Interviewer: The starting design is a nanobody, numbered sequentially along its chain: QVQLQESGGGLVQAGGSLRLSCKASGIIFSLFEMTWYRQAPGKERELVALITSRDYTYTVDSVKGRFTISRDNVQNTVYLEMNNLKPEDTAVYYCNAFDPARQEDYWGQGTQVTVSS

Its target comes from a Lactobacillales P-type ATPase that transports copper or other heavy metals: MAVFGDLFGKKAQKAEVENGLQKVTVTVDGGYKPETIQLAKGVPAEITFDRKDPSGCLAQVKFKAFDILEDLPLGEKTTIRFTPNQAGKFDYSCGMEMIYGHYTVK

Predicted complex (target, then binder):
Amino acid sequence: MAVFGDLFGKKAQKAEVENGLQKVTVTVDGGYKPETIQLAKGVPAEITFDRKDPSGCLAQVKFKAFDILEDLPLGEKTTIRFTPNQAGKFDYSCGMEMIYGHYTVK
Amino acid sequence: QVQLQESGGGLVQAGGSLRLSCKASGIIFSLFEMTWYRQAPGKERELVALITSRDYTYTVDSVKGRFTISRDNVQNTVYLEMNNLKPEDTAVYYCNAFDPARQEDYWGQGTQVTVSS
């Protein structure tokens, strides 16, 4: 049995839309929290990663769909922008592709 | 050196049409996501329309059906066709070019659009 969050089928945090942009903060601490975010199709997204975990794997974030590989300095907030243009479920990862986060596009 | 040069703004009567252009140099244009923003006096800059490198478009609800964004990758130019203009469309219109892979963007200087009643 999955944890109680999985029993409801929705763990995604919706991005907040502001001035034509959708924004969400993901805490990087032993993984990505929230692990799943929900984005609106076609609206430019800004995902802010707040890195608190010193692990070397979590020092970078990778969005293969957009050819993004960006450093996440420890103790800093780093914003990644892209425009999700296809509905579905997608992954991103740490630089070593060992730890994953997810986003859905509706 | 990256440069974005907007043109096509001006004064037009309500109900009229304008076509804005933004010509880019110093970038591999076909890789960039191109966006038109506008800023009216006393208001925050807002997204108007966006076209991705794969030609997917997004237009905000307030101008949907009246404004159309398009791009010409041979001429390195993005366009905003504005029809049925209203006084509330009065603003400075800015071109933005964004490279998702590098997380870098560039801005034009803006072109004034004024819609009189």
């Amino acid at each position: 049995m999955a944890v109680f969050g999985d029993l409801f089928g929705k763990k995604a945090q919706k991005a907040e839309v502001e001035n034509g942009l959708q924004k969400v903060t993901v805490t990087v601490d032993g993984g990505y929290k929230p692990e799943t975010i929900q984005l609106a199709k076609g609206v430019p997204a800004e995902i802010t990663f707040d890195r608190k975990d010193p692990s070397g794997c979590l020092a970078q974030v990778k969005f293969k769909a957009f050819d993004i590989l960006e450093d996440l300095p420890l103790g800093e907030k780093t914003t990644i922008r892209f425009t999700p243009n296809q509905a579905g479920k997608f992954d991103y990862s740490c630089g070593m592709e060992m730890i994953y986060g997810h986003y859905t596009v509706k | 050196q990256v440069q974005l040069q907007e043109s096509g703004g001006g004064l037009v009567q309500a109900g009229g049409s304008l076509r804005l252009s933004c010509k880019a140099s110093g970038i591999i244009f076909s890789l960039f996501e191109m966006t038109w923003y506008r800023q009216a006096p006393g208001k925050e800059r807002e997204l108007v329309a966006l076209i991705t490198s794969r030609d997917y478009t997004y237009t905000v609800d307030s101008v949907k059906g009246r404004f159309t964004i398009s791009r010409d990758n041979v001429q390195n130019t993005v366009y905003l066709e504005m029809n049925n203009l209203k006084p509330e469309d009065t603003a400075v219109y800015y071109c933005n070019a964004f490279d998702p892979a590098r997380q870098e963007d560039y801005w034009g200087q803006g072109t004034q659009v004024t819609v009189s009643s």

How do the two sit together?

Designer: All structures and binding outcomes here are computed predictions, not measurements. The binder's CDR3 lies against target strands, with Ala101 on the target's Asp67 and Gln103 on its Glu70, Ile80 and Arg81. That arginine also meets the binder's Phe98 and forms salt bridges with Glu33 and Asp105. In CDR2, Leu50, Tyr56 and Tyr58 cover target loops around Gly42 to Pro44, Thr83 and Asn85.

Interviewer: With that design as the incumbent, will leucine in place of the binder's Phe98 let it engage the target more strongly?

Designer: No, less strongly, by prediction. The phenyl ring rests on the target's Arg81, and a flat ring suits arginine's flat, charged end. With leucine the binder has no reliable placement, so losing that pairing is only a possible cause.

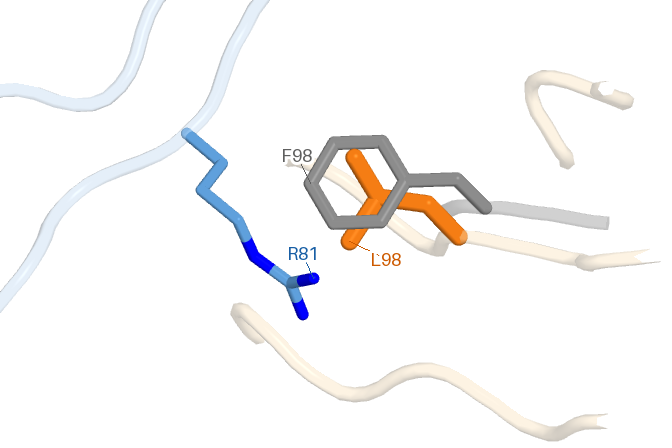
Leucine in place of Phe98 beside the target's Arg81, with the old side chain gray, the new one orange and target residues blue. Only one of the repeated predictions is pictured each time, with dashes for its possible hydrogen bonds; the text goes by what most predictions agree on, which may be fewer bonds.

Interviewer: How does lysine in place of Arg102, in CDR3, stack up against the incumbent?

Designer: Roughly level in predicted binding. Both side chains are positive and only graze the target's Glu70, so little changes. Arginine stays.

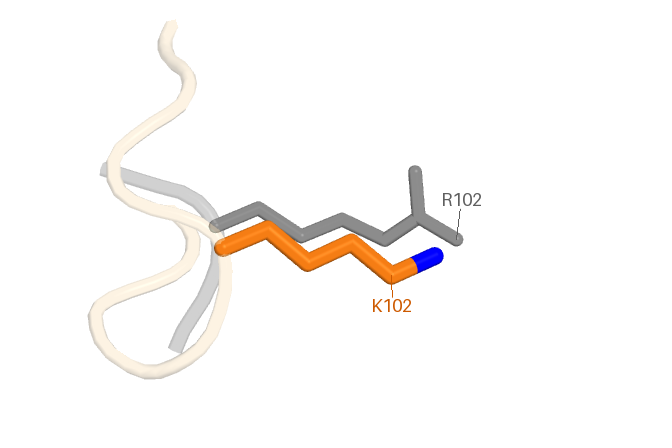
Lysine in place of Arg102, with no target residue near enough to draw.

Interviewer: Is the binder worse with serine in place of Phe98?

Designer: Yes, it is predicted to bind far worse, and its position becomes uncertain. Serine is small and polar, and probably cannot cover the target's Arg81 as phenylalanine does.

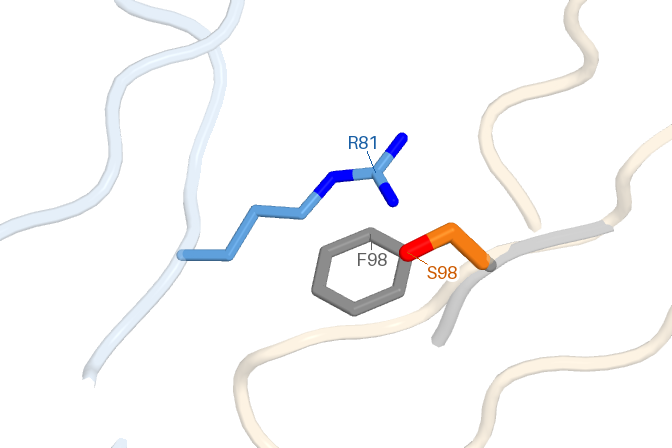
Serine in place of Phe98 near the target's Arg81, overlaid on the earlier design's pose.

Interviewer: Will tryptophan in place of Tyr58 strengthen binding?

Designer: No, predicted binding is much weaker. This CDR2 tyrosine lies against the target's Gly42 and Val43. Tryptophan is bulkier and lacks the hydroxyl, which may suit that loop poorly, but no dependable pose emerges to show it.

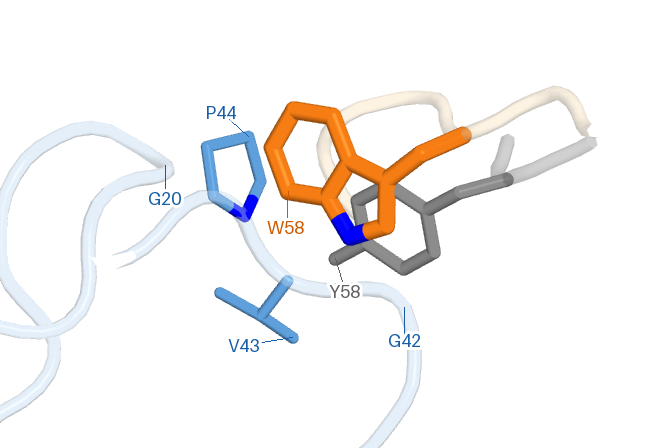
Tryptophan in place of Tyr58, with the target's Gly20, Gly42, Val43 and Pro44.

Interviewer: How does asparagine in place of nearby Tyr56 compare?

Designer: It falls behind the incumbent in the predictions. Tyrosine rests on the target's Asn85, and the shorter asparagine may lack the reach and surface to do so. The variant's docking is too uncertain to say more.

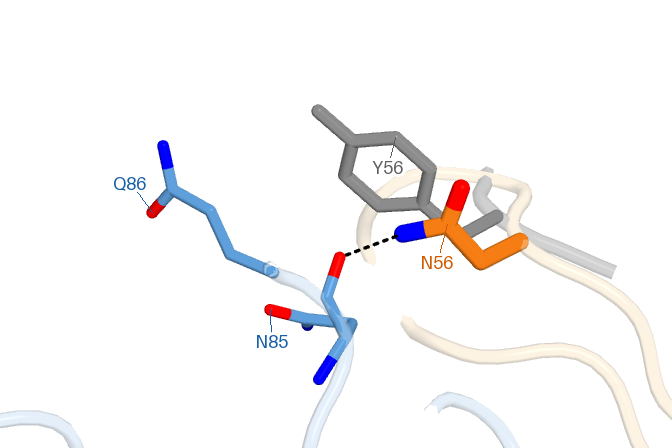
Asparagine in place of Tyr56, with the target's Asn85 and Gln86.

Interviewer: Does isoleucine in place of Phe98 make a worse binder?

Designer: Yes, far worse as modelled, with no settled pose. Isoleucine is hydrophobic too, but it branches right beside the backbone, which may hinder it from lying along the target's Arg81.

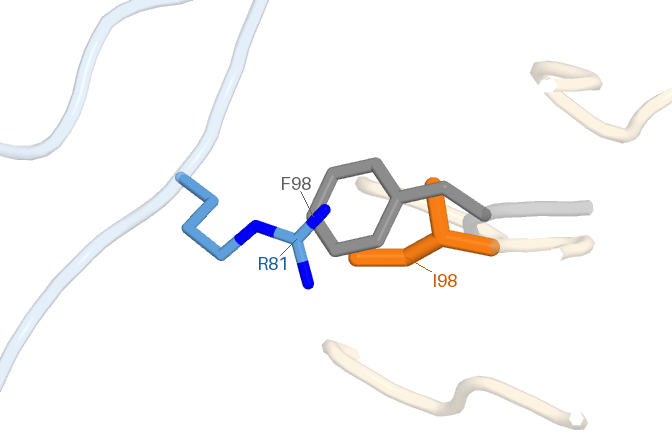
Isoleucine in place of Phe98, beside the target's Arg81.

Interviewer: Will tryptophan in place of Phe98 give a stronger hold?

Designer: No, the expected hold is much weaker, and the placement is again unreliable. An aromatic ring alone is evidently not enough beside the target's Arg81, and this one may be too large. The starting design remains the incumbent.

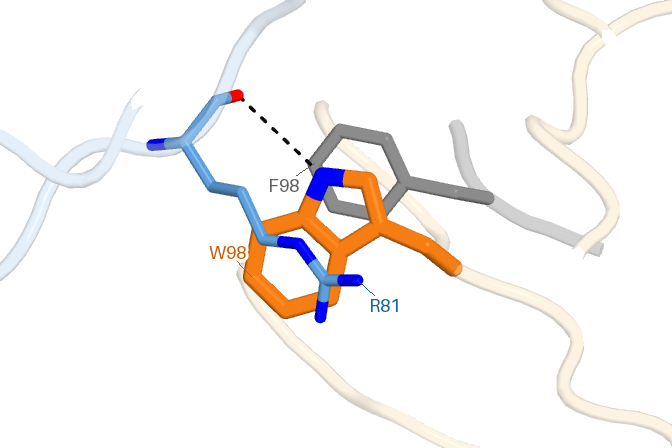
Tryptophan in place of Phe98, beside the target's Arg81.

Interviewer: Where does proline in place of Ala101 stand?

Designer: Ahead in predicted binding, so it joins the incumbent. Both residues sit against the target's Asp67, so the contacts don't explain the gain. Proline restricts the backbone and may hold CDR3 in a useful shape.

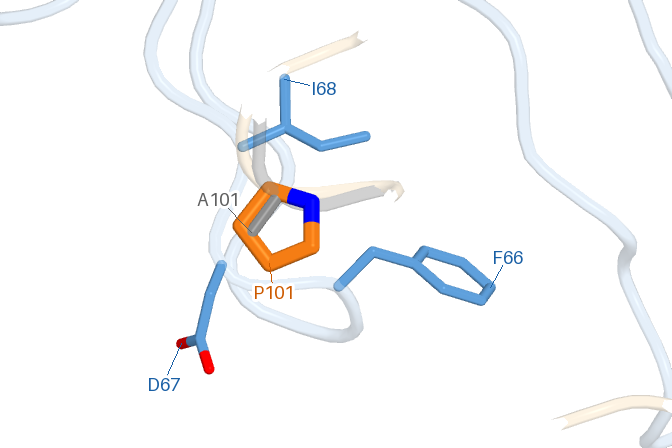
Proline in place of Ala101, with the target's Phe66, Asp67 and Ile68.

Interviewer: Is binding worse with serine in place of Tyr58 together with methionine in place of Gln103?

Designer: Yes, far worse by prediction, with no trustworthy pose. In the incumbent, Tyr58 covers the target's Gly42, Val43 and Pro44. Gln103 lies across the target's Ile68, Glu70, Ile80 and Arg81, and hydrogen-bonds to the arginine's backbone. Serine gives up the ring and methionine the polar amide, so either or both could be responsible.

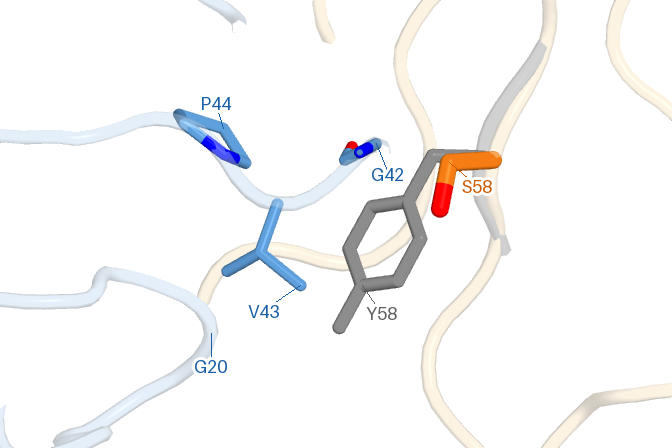
Serine in place of Tyr58, overlaid on the earlier design's pose, with the target's Gly20, Gly42, Val43 and Pro44.

Interviewer: Will threonine in place of Arg102 make the binder engage more strongly?

Designer: No, about as strongly in the model, and it isn't kept. Threonine skims the target's Glu70 just as arginine does, which suggests the positive charge matters little. Elsewhere, the binder's Asn96 gains a hydrogen bond to the target's Arg81, without a clear benefit.

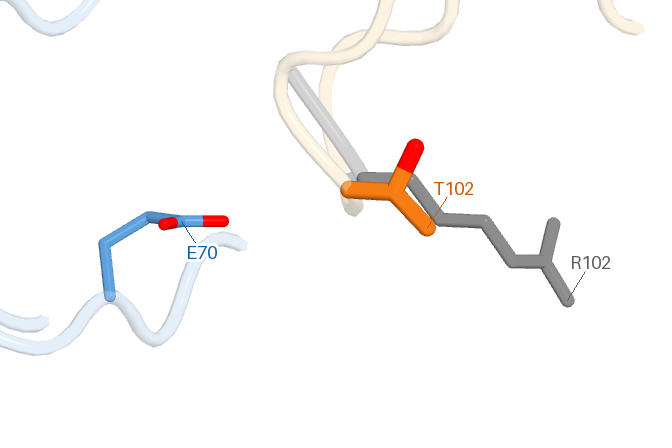
Threonine in place of Arg102, near the target's Glu70.

Interviewer: How does leucine in place of Pro101 measure up?

Designer: Far behind in predicted binding, and without a convincing pose. Proline fits against the target's Asp67. Leucine frees the backbone and brings a larger greasy group toward that acid, and either might hurt.

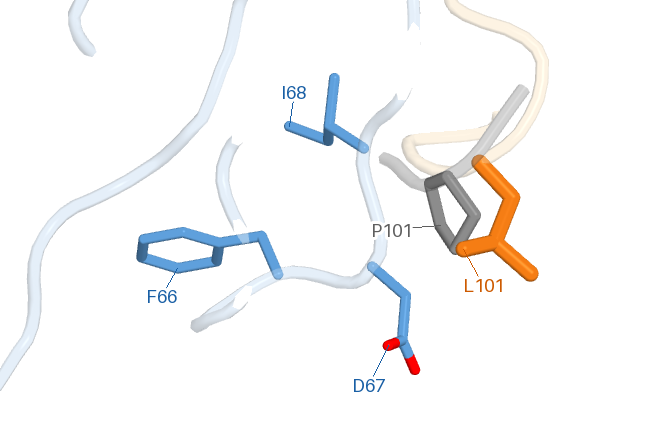
Leucine in place of Pro101, with the target's Phe66, Asp67 and Ile68.

Interviewer: Is the binder worse with valine in place of Pro100?

Designer: No, it is predicted to bind better, and this becomes the incumbent. Proline only brushes the target's Phe66 and Ile68, whereas valine nestles against both, plausibly making better use of that hydrophobic patch. The binder's Tyr58 also gains a hydrogen bond to the backbone of the target's Gly20, while its Leu47 loses touch with that glycine.

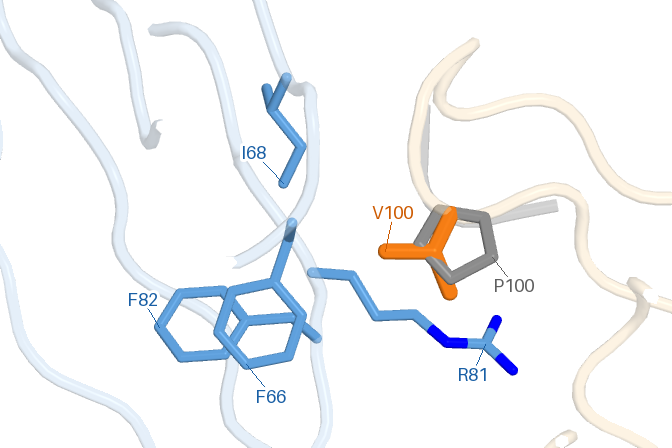
Valine in place of Pro100, with the target's Phe66, Ile68, Arg81 and Phe82.

Interviewer: Will aspartate in place of Glu33, in CDR1, tighten binding?

Designer: No, computed binding is about the same. In the incumbent, glutamate hydrogen-bonds to the target's Thr83, which the shorter aspartate hardly reaches. That bond seems to contribute little, though glutamate stays.

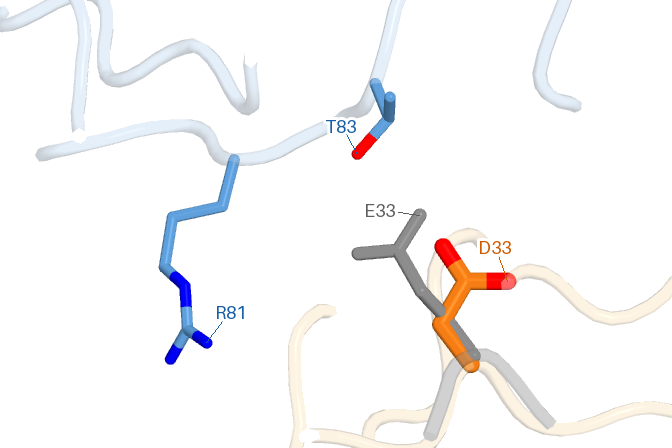
Aspartate in place of Glu33, with the target's Arg81 and Thr83.

Interviewer: With Val100 now next door, how does leucine in place of Pro101 compare?

Designer: Far behind again in the predictions. This time there is a pose, and leucine touches the target's Asp67 as proline does. The binder's Glu46 and Leu47 even pick up contacts with the target's Asn19 and Gly20, respectively. Contacts don't account for the drop. Since proline beats both alanine and leucine here, its compact, rigid ring may be what counts.

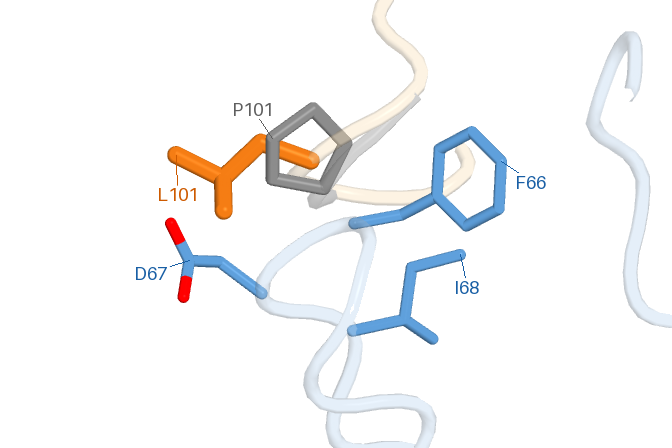
Leucine in place of Pro101, beside the target's Phe66, Asp67 and Ile68.

Interviewer: Do tyrosine in place of Arg102 and lysine in place of Gln103 make a worse binder?

Designer: Yes, a far worse one by prediction, with no clear placement. Arg102 is only at the fringe of the target's Glu70, while Gln103 bonds to the backbone of its Arg81. Lysine would trade that amide for a positive charge near the arginine. That makes it a suspect, but the tyrosine's effect can't be separated out.

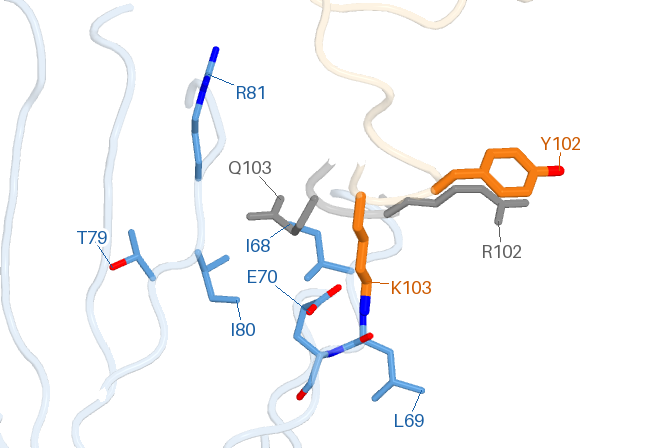
Tyrosine in place of Arg102 and lysine in place of Gln103, overlaid on the earlier design's pose, with the target's Ile68 to Glu70 and Thr79 to Arg81.

Interviewer: Will glycine in place of Arg54, together with leucine in place of Phe98, give stronger engagement?

Designer: Yes, predicted binding is stronger, and both enter the incumbent. Position 54, in CDR2, has no lasting target contact before or after, and leucine takes over the ring's contact with the target's Arg81. The binder's Tyr56 gains a hydrogen bond to the backbone of the target's Gly42 and a contact with its Thr83.

Interviewer: Yet leucine alone is predicted to weaken the starting design.

Designer: It is, so its effect may depend on its surroundings. Glycine may let CDR2 settle differently, or Val100 and Pro101 may change what fits at 98. Neither substitution can take the credit alone.

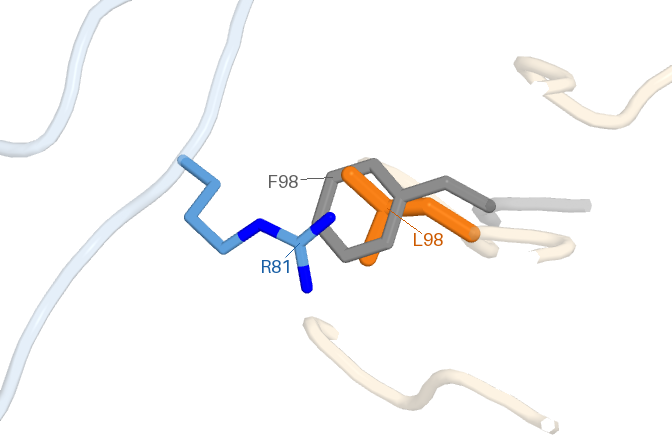
Leucine in place of Phe98, next to the target's Arg81.

Interviewer: How does tryptophan in place of Asp105, in CDR3, fare against the incumbent?

Designer: It trails in predicted binding and is dropped. Aspartate forms a salt bridge with the target's Arg81, while tryptophan just leans against it. The incumbent's hydrogen bond from Asn96 to that arginine disappears too. Here an opposite charge appears to be worth more than a broad ring.

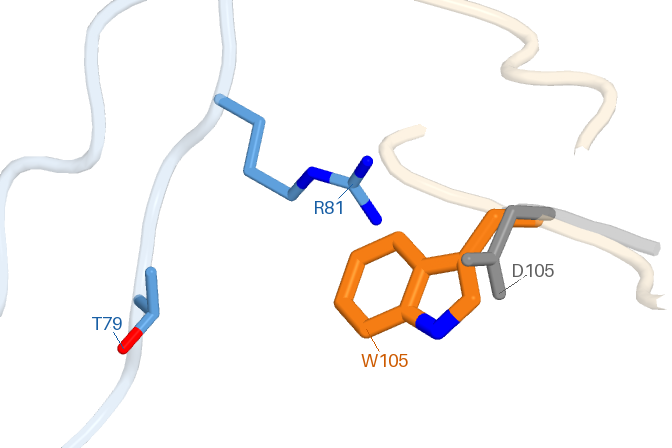
Tryptophan in place of Asp105, with the target's Thr79 and Arg81.

Interviewer: Is the binder worse with tyrosine in place of Asp99?

Designer: No, it is expected to bind about the same, so aspartate stays. Neither holds a steady contact with the target. The binder's Pro101 gains a backbone-to-backbone hydrogen bond with the target's Leu69, but Val100 loses the target's Phe66 and Gln103 loses its Ile68. Those changes may cancel.

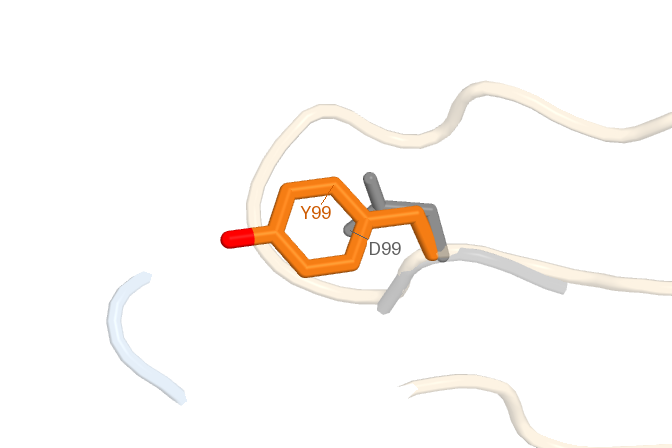
Tyrosine in place of Asp99, with no target residue close enough to show.

Interviewer: Which design comes out best overall?

Designer: The one carrying Gly54, Leu98, Val100 and Pro101: QVQLQESGGGLVQAGGSLRLSCKASGIIFSLFEMTWYRQAPGKERELVALITSGDYTYTVDSVKGRFTISRDNVQNTVYLEMNNLKPEDTAVYYCNALDVPRQEDYWGQGTQVTVSS

It is predicted to bind far better than the starting design, and its modelled interface is confident.

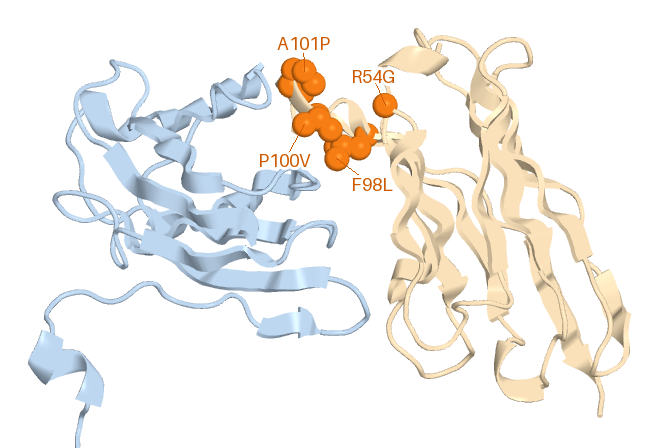
The whole final complex, with the target pale blue, the binder pale orange and side chains that differ from the start as orange spheres.

Interviewer: So what does this target want from a binder?

Designer: The predictions favor surrounding the target's Arg81. The binder offers it an acid at 105, hydrogen bonds from Tyr37 and Asn96, a hydrophobic side chain at 98, and glutamine at 103 to bond with its backbone. Nearby, they favor valine at 100 on the target's Phe66 and Ile68, and proline at 101 against its Asp67. On the target's loops, they favor tyrosines at 56 and 58, whose rings supply packing and which bond to the backbones of Gly42 and Gly20, respectively. The binder's Leu47 and Leu50 sit against the target's Pro44.

Interviewer: And what should a binder avoid?

Designer: The predictions go against serine, isoleucine or tryptophan at 98, and support leucine there only alongside the other retained substitutions. They also disfavor asparagine at 56, tryptophan at 58 or 105, and leucine at 101. Replacing Gln103 looks risky, though that evidence comes only from paired substitutions. There is more freedom at the margins, where aspartate at 33, tyrosine at 99, and lysine or threonine at 102 leave predicted binding about the same.